Designing a nanobody against dynein light chain

A glutamate projects from a helix of the target, dynein light chain, and forms a salt bridge with an arginine of the starting nanobody. The target's sequence is: MSERKAVIKNADMSEEMQQDSVECATQALEKYNIEKDIAAHIKKEFDKKYNPTWHCIVGRNFGSYVTHETKHFIYFYLGQVAILLFKSG

The starting binder's sequence is: EVQLVESGGGLVQPGGSLRLSCAASGFTFSSYAMSWVRQAPGKGLEWIGRIGSRGFTYYNPSLESLVTISRDNSKNTLYLQMNSLRAEDTATYYCARTNFKIVDNIYYNYMDVWGQGTTVTVSS

Modelled complex:
């Protein structure tokens, strides 16, 4: 029944945006197989819906250190895939 | 008094198309994800898909090519477009309000309010 388990690792983001992040990533994983295409889809959708400028990193094992706008950051797993999404700029 | 009312069901020939509607009232429709679920006679529930408050869609992979979920937040209405219908698509179709919670960092979604359903019969 449940497809992929979403685990929120770190969030500074409204509940509505968190829901949109998980839903957008879920759709992207259904549509694309390549991590950069998944990231591009999520970033483009968020630029449209929440204004530029968003950044997205998708992978399985990566480190990150970023500066983001307050209330515009989420890091979560969707299954085995890690997704970092934040607004800076 | 949260209410969901499905409509648009009926008899359709194989290969035909049908658009179902779900009218929502008693809550802020634009703030919730919504789902479609169906139940064929004598069978269990089969999840069709979900649409987020901002319009992101997620489908049951086995049905993705046959259905399209959309919403019109200005009309408080959820839609299900079905194409190339077959006898196995005969079912009662339900819309459901989808909610979420985060418990121990795990995101869960669940359907907390259901409509009464609309019946689609695919038969010649």
């Amino acid at each position: 029944m449940s497809e992929r388990k979403a685990v929120i690792k770190n969030a500074d983001m409204s509940e509505e945006m968190q829901q949109d992040s998980v839903e957008c990533a879920t759709q992207a994983l259904e549509k694309y197989n390549i991590e950069k295409d998944i990231a591009a889809h999520i970033k483009k959708e968020f630029d449209k819906k929440y204004n530029p400028t968003w950044h997205c990193i998708v992978g399985r094992n990566f480190g990150s250190y970023v500066t983001h706008e307050t209330k515009h950051f989420i890091y979560f797993y969707l299954g085995q895939v890690a997704i970092l999404l934040f607004k800076s700029g | 008094e949260v209410q969901l009312v499905e409509s648009g069901g009926g008899l359709v020939q194989p290969g035909g198309s049908l658009r179902l509607s779900c009218a929502a009232s008693g809550f802020t429709f634009s703030s919730y994800a919504m789902s479609w679920v169906r139940q064929a006679p004598g069978k269990g529930l089969e999840w069709i898909g979900r649409i987020g408050s901002r319009g992101f869609t997620y489908y049951n992979p086995s049905l993705e090519s046959l259905v399209t979920i959309s919403r019109d937040n200005s009309k408080n209405t959820l839609y299900l477009q079905m194409n190339s219908l077959r006898a196995e698509d005969t079912a009662t179709y339900y819309c459901a309000r989808t909610n979420f919670k985060i418990v121990d960092n795990i995101y869960y979604n669940y359907m907390d309010v259901w409509g009464q359903g609309t019946t689609v019969t695919v038969s010649s």

That glutamate is Glu23, and its partner is binder Arg50. The binder's CDR2 loop lies against the target's helices, while CDR3 pairs with the strand running from Ala6 to Ile8. All structures and binding effects here are computed estimates that only experiments could confirm. Each variant is made from the best design so far and compared with it, and only predicted improvements are carried forward.

1. F100K/N105F changes two CDR3 residues: Phe100 rests against target Glu15 and Gln19, and Asn105 shares a backbone hydrogen bond with target Ile8. The variant is predicted to bind worse. It has no reliable placement on the target. Lost aromatic packing may contribute, but the two mutations cannot be separated.

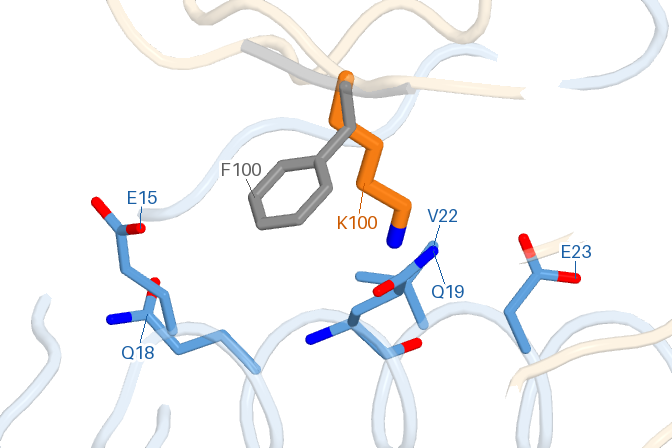
F100K is overlaid on the earlier design's pose near Glu15 and Gln19, with the old side chain gray, the new one orange and target residues blue. Only one of the repeated predictions is pictured each time, with dashes for its possible hydrogen bonds; only those that persist from model to model count as bonds in the text.

2. N109R replaces a CDR3 asparagine that has no consistent target contact. Predicted affinity increases, and the mutation is kept. Arg109 forms salt bridges with target Glu3 and Glu23 and a hydrogen bond to Thr26. Elsewhere, binder Ile102 gains packing against target Ile8, while binder Arg50 loses its packing against Glu23. The long, positive side chain probably reaches carboxylates that asparagine cannot.

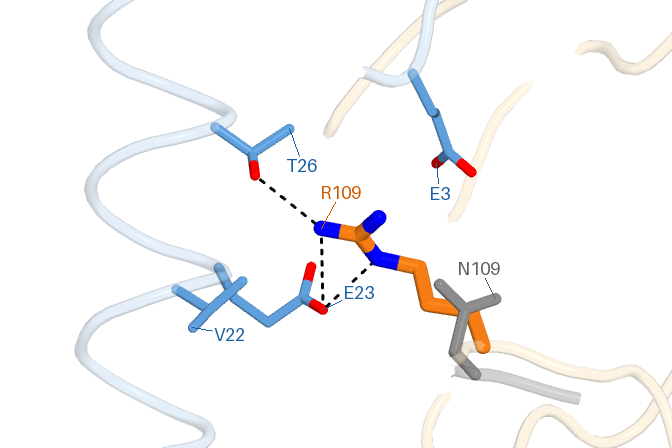
N109R is shown with target Glu3, Glu23 and Thr26.

3. Y107V alters a CDR3 tyrosine that pairs with the backbone of target Ala6, lies against Ala6, Gln19 and Val22, and hydrogen-bonds to Glu23. The calculation disfavors it. No dependable binding arrangement emerges, perhaps because valine is too short to span the strand and helix.

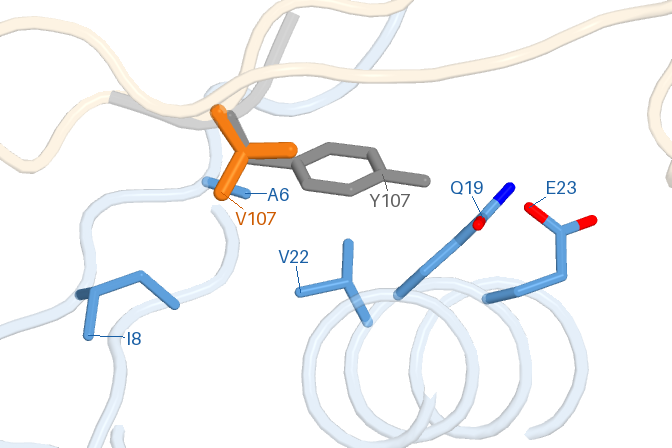
Y107V is shown with target Ala6, Gln19, Val22 and Glu23.

4. F100R/R109T replaces the ring touching target Gln19 and the arginine engaging target Glu3, Glu23 and Thr26. Predicted affinity decreases sharply. The binder's position becomes uncertain. Removing the salt bridges is a plausible cause, though losing Phe100 could matter too.

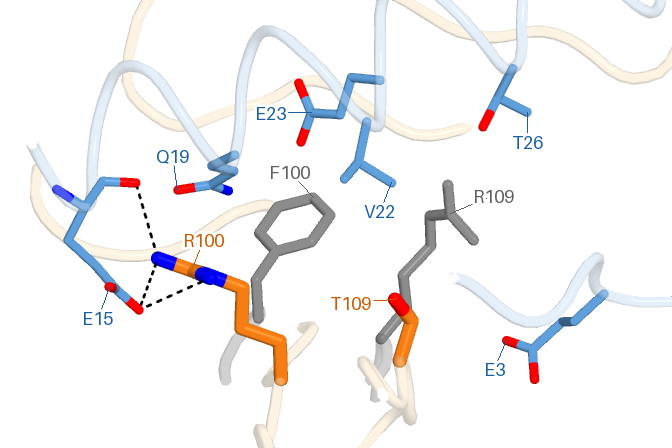
F100R/R109T is shown with target Glu3, Glu15, Gln19 and Glu23.

5. N105Q lengthens the residue whose backbone pairs with target Ile8. Predicted affinity is essentially unchanged, so Asn105 stays. Glutamine preserves the pairing and adds hydrogen bonds to the backbone of target Ile8 and Lys9, which may merely replace bonds to water.

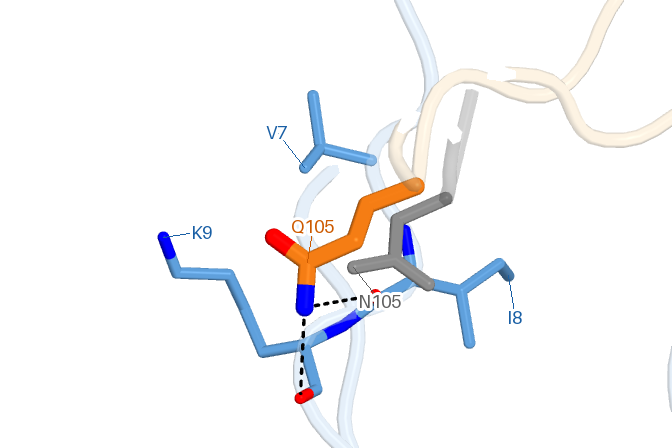
N105Q is shown with target Val7, Ile8 and Lys9.

6. N105T/Y107K changes both residues that pair with the target strand, at Ile8 and Ala6, including the tyrosine that also reaches Gln19, Val22 and Glu23. This variant is predicted to bind far worse. The calculation finds no convincing complex. Given Y107V, losing the ring is a likely factor, but threonine's share is unknown.

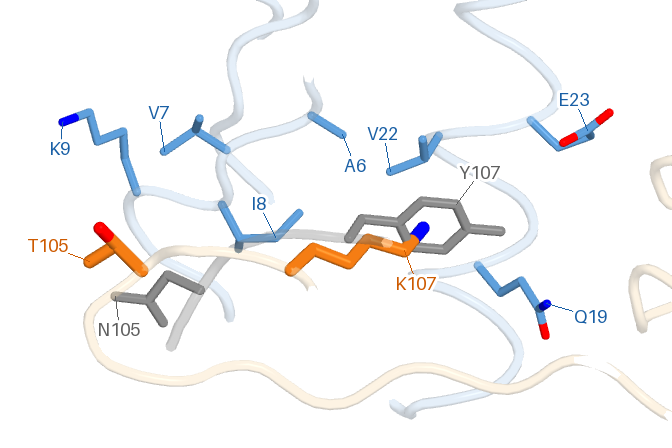
N105T/Y107K is shown with target Ala6, Ile8, Gln19 and Val22.

7. S53R/R54N moves an arginine one place along CDR2. Ser53 has no lasting contact, while Arg54 forms a salt bridge with target Asp20 and lies against the positively charged target Lys49. The calculation favors the pair, and both are kept. Arg53 forms salt bridges with target Glu16 and Asp20, though it too is near Lys49, and Asn54 only grazes target Gln27. The charge seems better placed, but either mutation could contribute.

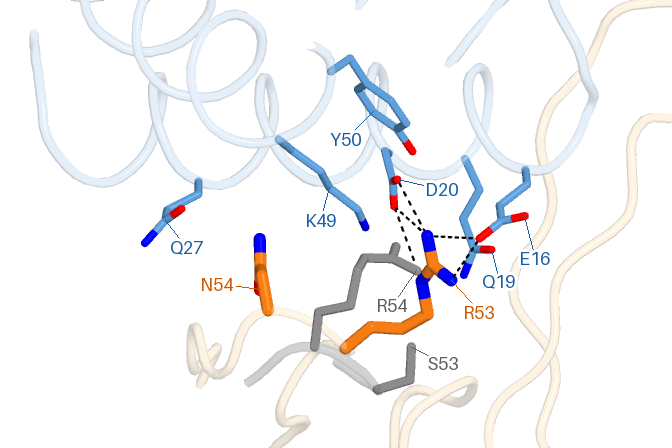
S53R/R54N is shown with target Glu16, Asp20, Gln27 and Lys49.

8. R53I puts a branched hydrocarbon in place of that arginine, which engages target Glu16 and Asp20 near Lys49. Predicted affinity decreases. Isoleucine makes only glancing contact with Asp20 and Lys49, suggesting that the salt bridges outweigh any repulsion from the lysine.

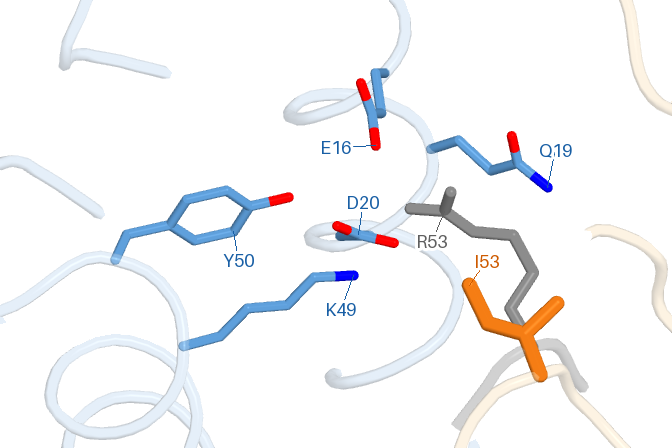
R53I is shown with target Glu16, Asp20 and Lys49.

9. R50L/I106R changes binder Arg50, now paired with target Glu3 and Glu23, and Ile106, which leans on target Lys5. It is strongly disfavored by the calculation. Leu50 hardly reaches Glu23, and Arg106 brings positive charge against Lys5. The binder shifts, rearranging its CDR2 contacts and breaking the salt bridge from Arg53 to target Asp20. Lost attraction and added repulsion may both be responsible.

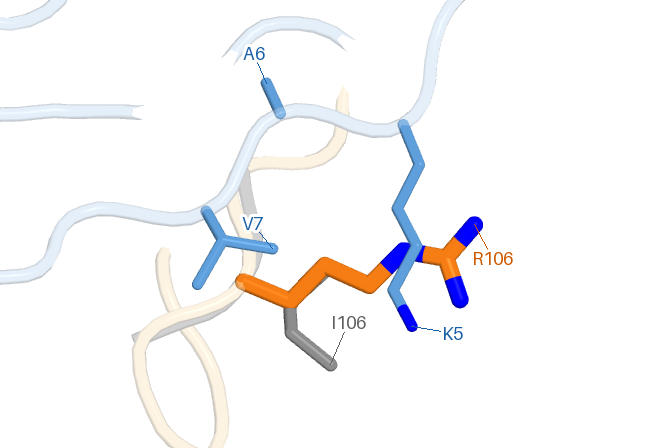
I106R is shown with target Lys5, Ala6 and Val7.

10. Y58A trims away a CDR2 ring that sits against target Thr26. The variant is predicted to bind far better and becomes the best design so far. Ala58 only brushes target Glu3, Thr26 and Glu30. However, binder Arg53 gains a hydrogen bond to target Tyr50 and is no longer close to the charge of Lys49, while binder Asn54 packs and hydrogen-bonds with target Asp20. Removing bulk may let CDR2 settle more closely.

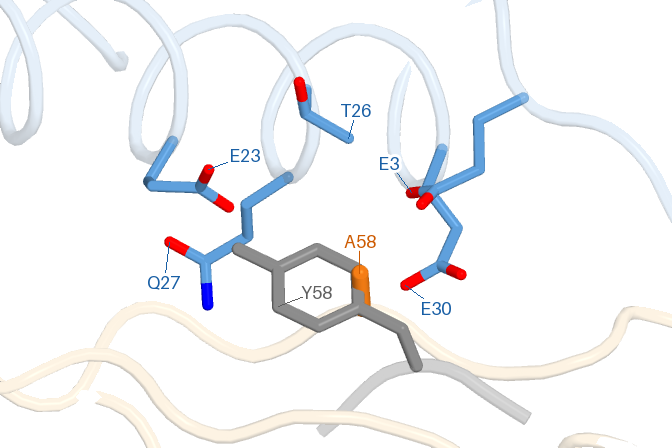
Y58A is shown with target Glu3, Thr26 and Glu30.

11. N105L places a hydrophobic side chain on the residue paired with target Ile8. The calculation shows no clear preference, and asparagine is retained. The backbone hydrogen bond survives, suggesting, as with glutamine, that this position works mainly through its main chain.

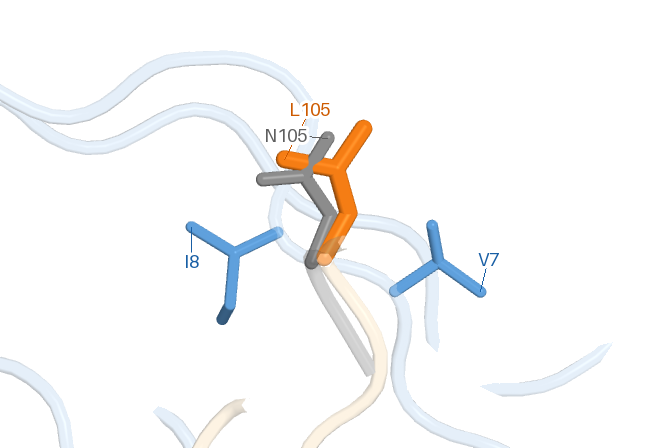
N105L is shown with target Val7 and Ile8.

12. Y107N substitutes a small amide for the ring contacting target Ala6, Gln19, Val22 and Glu23. A large decrease in predicted affinity follows. Asn107 keeps only the backbone bond to Ala6, and binder Asn54 loses its packing against target Asp20. Strand pairing apparently cannot make up for the tyrosine side chain.

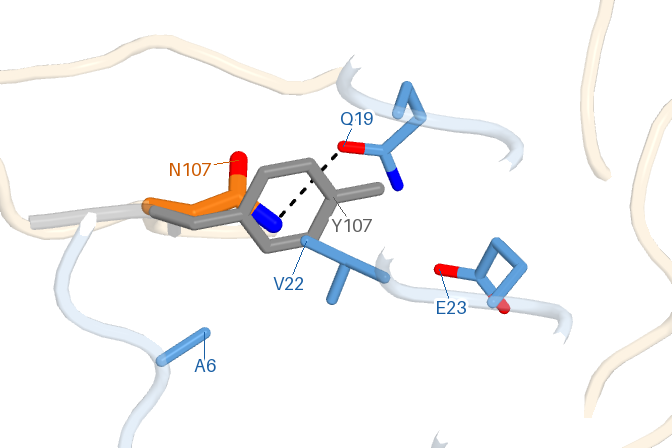
Y107N is shown with target Ala6, Gln19, Val22 and Glu23.

13. F56W enlarges a CDR2 ring nestled among target Asp20, Glu23, Cys24, Gln27, Glu45 and Lys49. Predicted binding is about the same, so Phe56 remains. Tryptophan adds a hydrogen bond to Glu45 but loses Lys49, while binder Asn54 gives up packing against target Asp20 and a hydrogen bond to target Tyr50. The gains and losses may cancel.

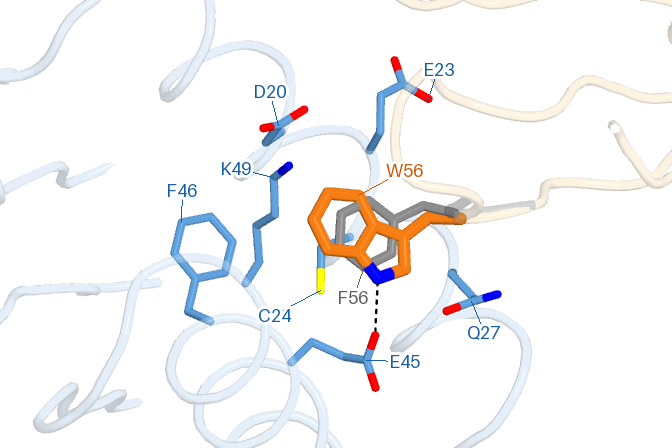
F56W is shown with target Asp20, Cys24, Gln27, Glu45 and Lys49.

14. A33H enlarges a CDR1 alanine that only just reaches target Gln19. The variant is predicted to bind worse. Histidine gains a hydrogen bond to Gln19, so the contacts do not explain the result.

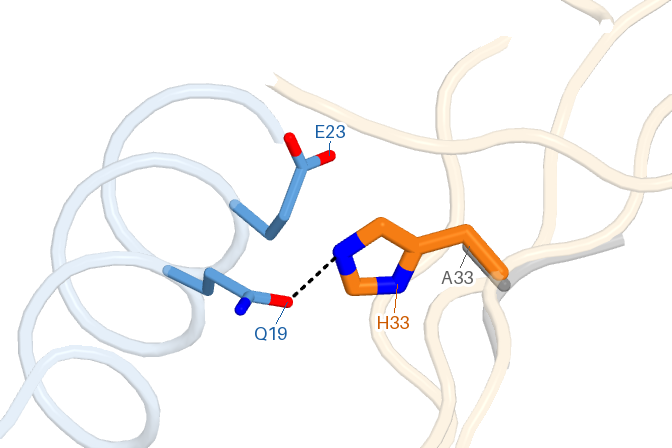
A33H is shown with target Gln19 and Glu23.

15. R53H replaces an arginine that now packs and forms a salt bridge with target Asp20 and hydrogen-bonds to target Tyr50 and the Glu16 backbone. The calculation strongly disfavors it. Histidine makes only a hydrogen bond to Asp20, and binder Asn54 loses contacts with target Asp20, Lys49 and Tyr50. Like isoleucine, the mostly neutral histidine probably lacks the necessary reach and charge.

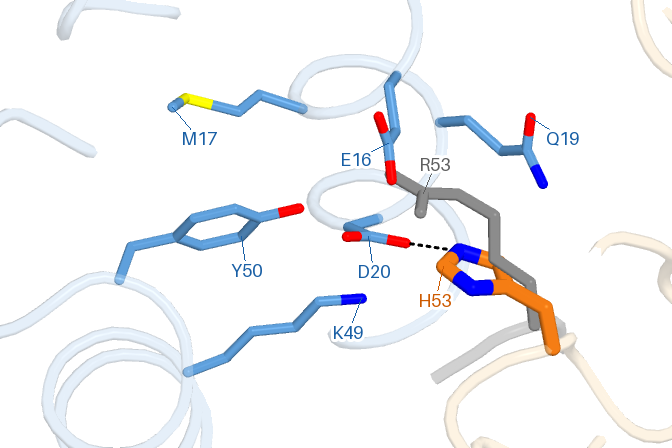
R53H is shown with target Glu16, Asp20, Lys49 and Tyr50.

16. Y59W/Y107D replaces Tyr59, whose backbone hydrogen-bonds to target Glu30, and Tyr107, which contacts target Ala6, Gln19, Val22 and Glu23. Predicted affinity decreases greatly. No trustworthy placement is found. Aspartate lacks the ring and could repel Glu23, although the effect of Trp59 is not isolated.

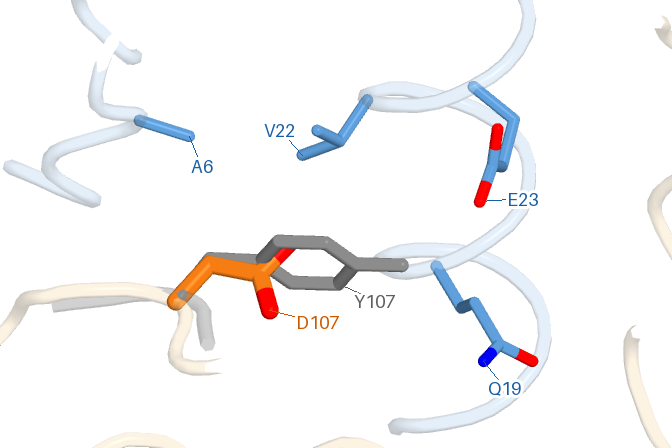
Y107D is shown with target Ala6, Gln19, Val22 and Glu23.

The best design overall comes from variant 10, carries S53R/R54N/Y58A/N109R, and is predicted to bind far better than the starting nanobody. Its sequence is: EVQLVESGGGLVQPGGSLRLSCAASGFTFSSYAMSWVRQAPGKGLEWIGRIGRNGFTAYNPSLESLVTISRDNSKNTLYLQMNSLRAEDTATYYCARTNFKIVDNIYYRYMDVWGQGTTVTVSS

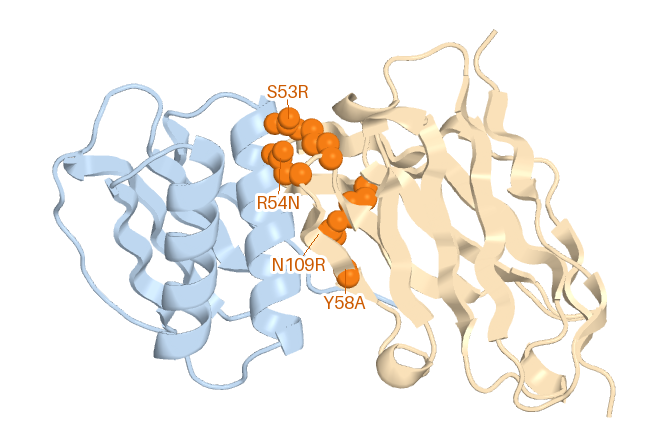
The final complex shows the target in pale blue and the binder in pale orange, with side chains that differ from the start as orange spheres.

Against this target, the predictions favor arginines that reach particular acidic residues: binder Arg50 and Arg109 at target Glu3 and Glu23, and binder Arg53 at target Asp20, with a polar Asn54 alongside. They also favor binder Tyr107 spanning the strand and helix, and accept either phenylalanine or tryptophan at binder position 56. Binder Phe100 and Ile106 add packing, though they, like Arg50, are never mutated alone. Position 105 pairs through its backbone and tolerates asparagine, glutamine or leucine.

The predictions prefer alanine to the larger residues compared at binder positions 33 and 58. They argue against giving up the ring at 107 or the long positive side chain at 53 and, less certainly, against placing positive charge beside target Lys5. An extra hydrogen bond does not by itself ensure higher predicted affinity.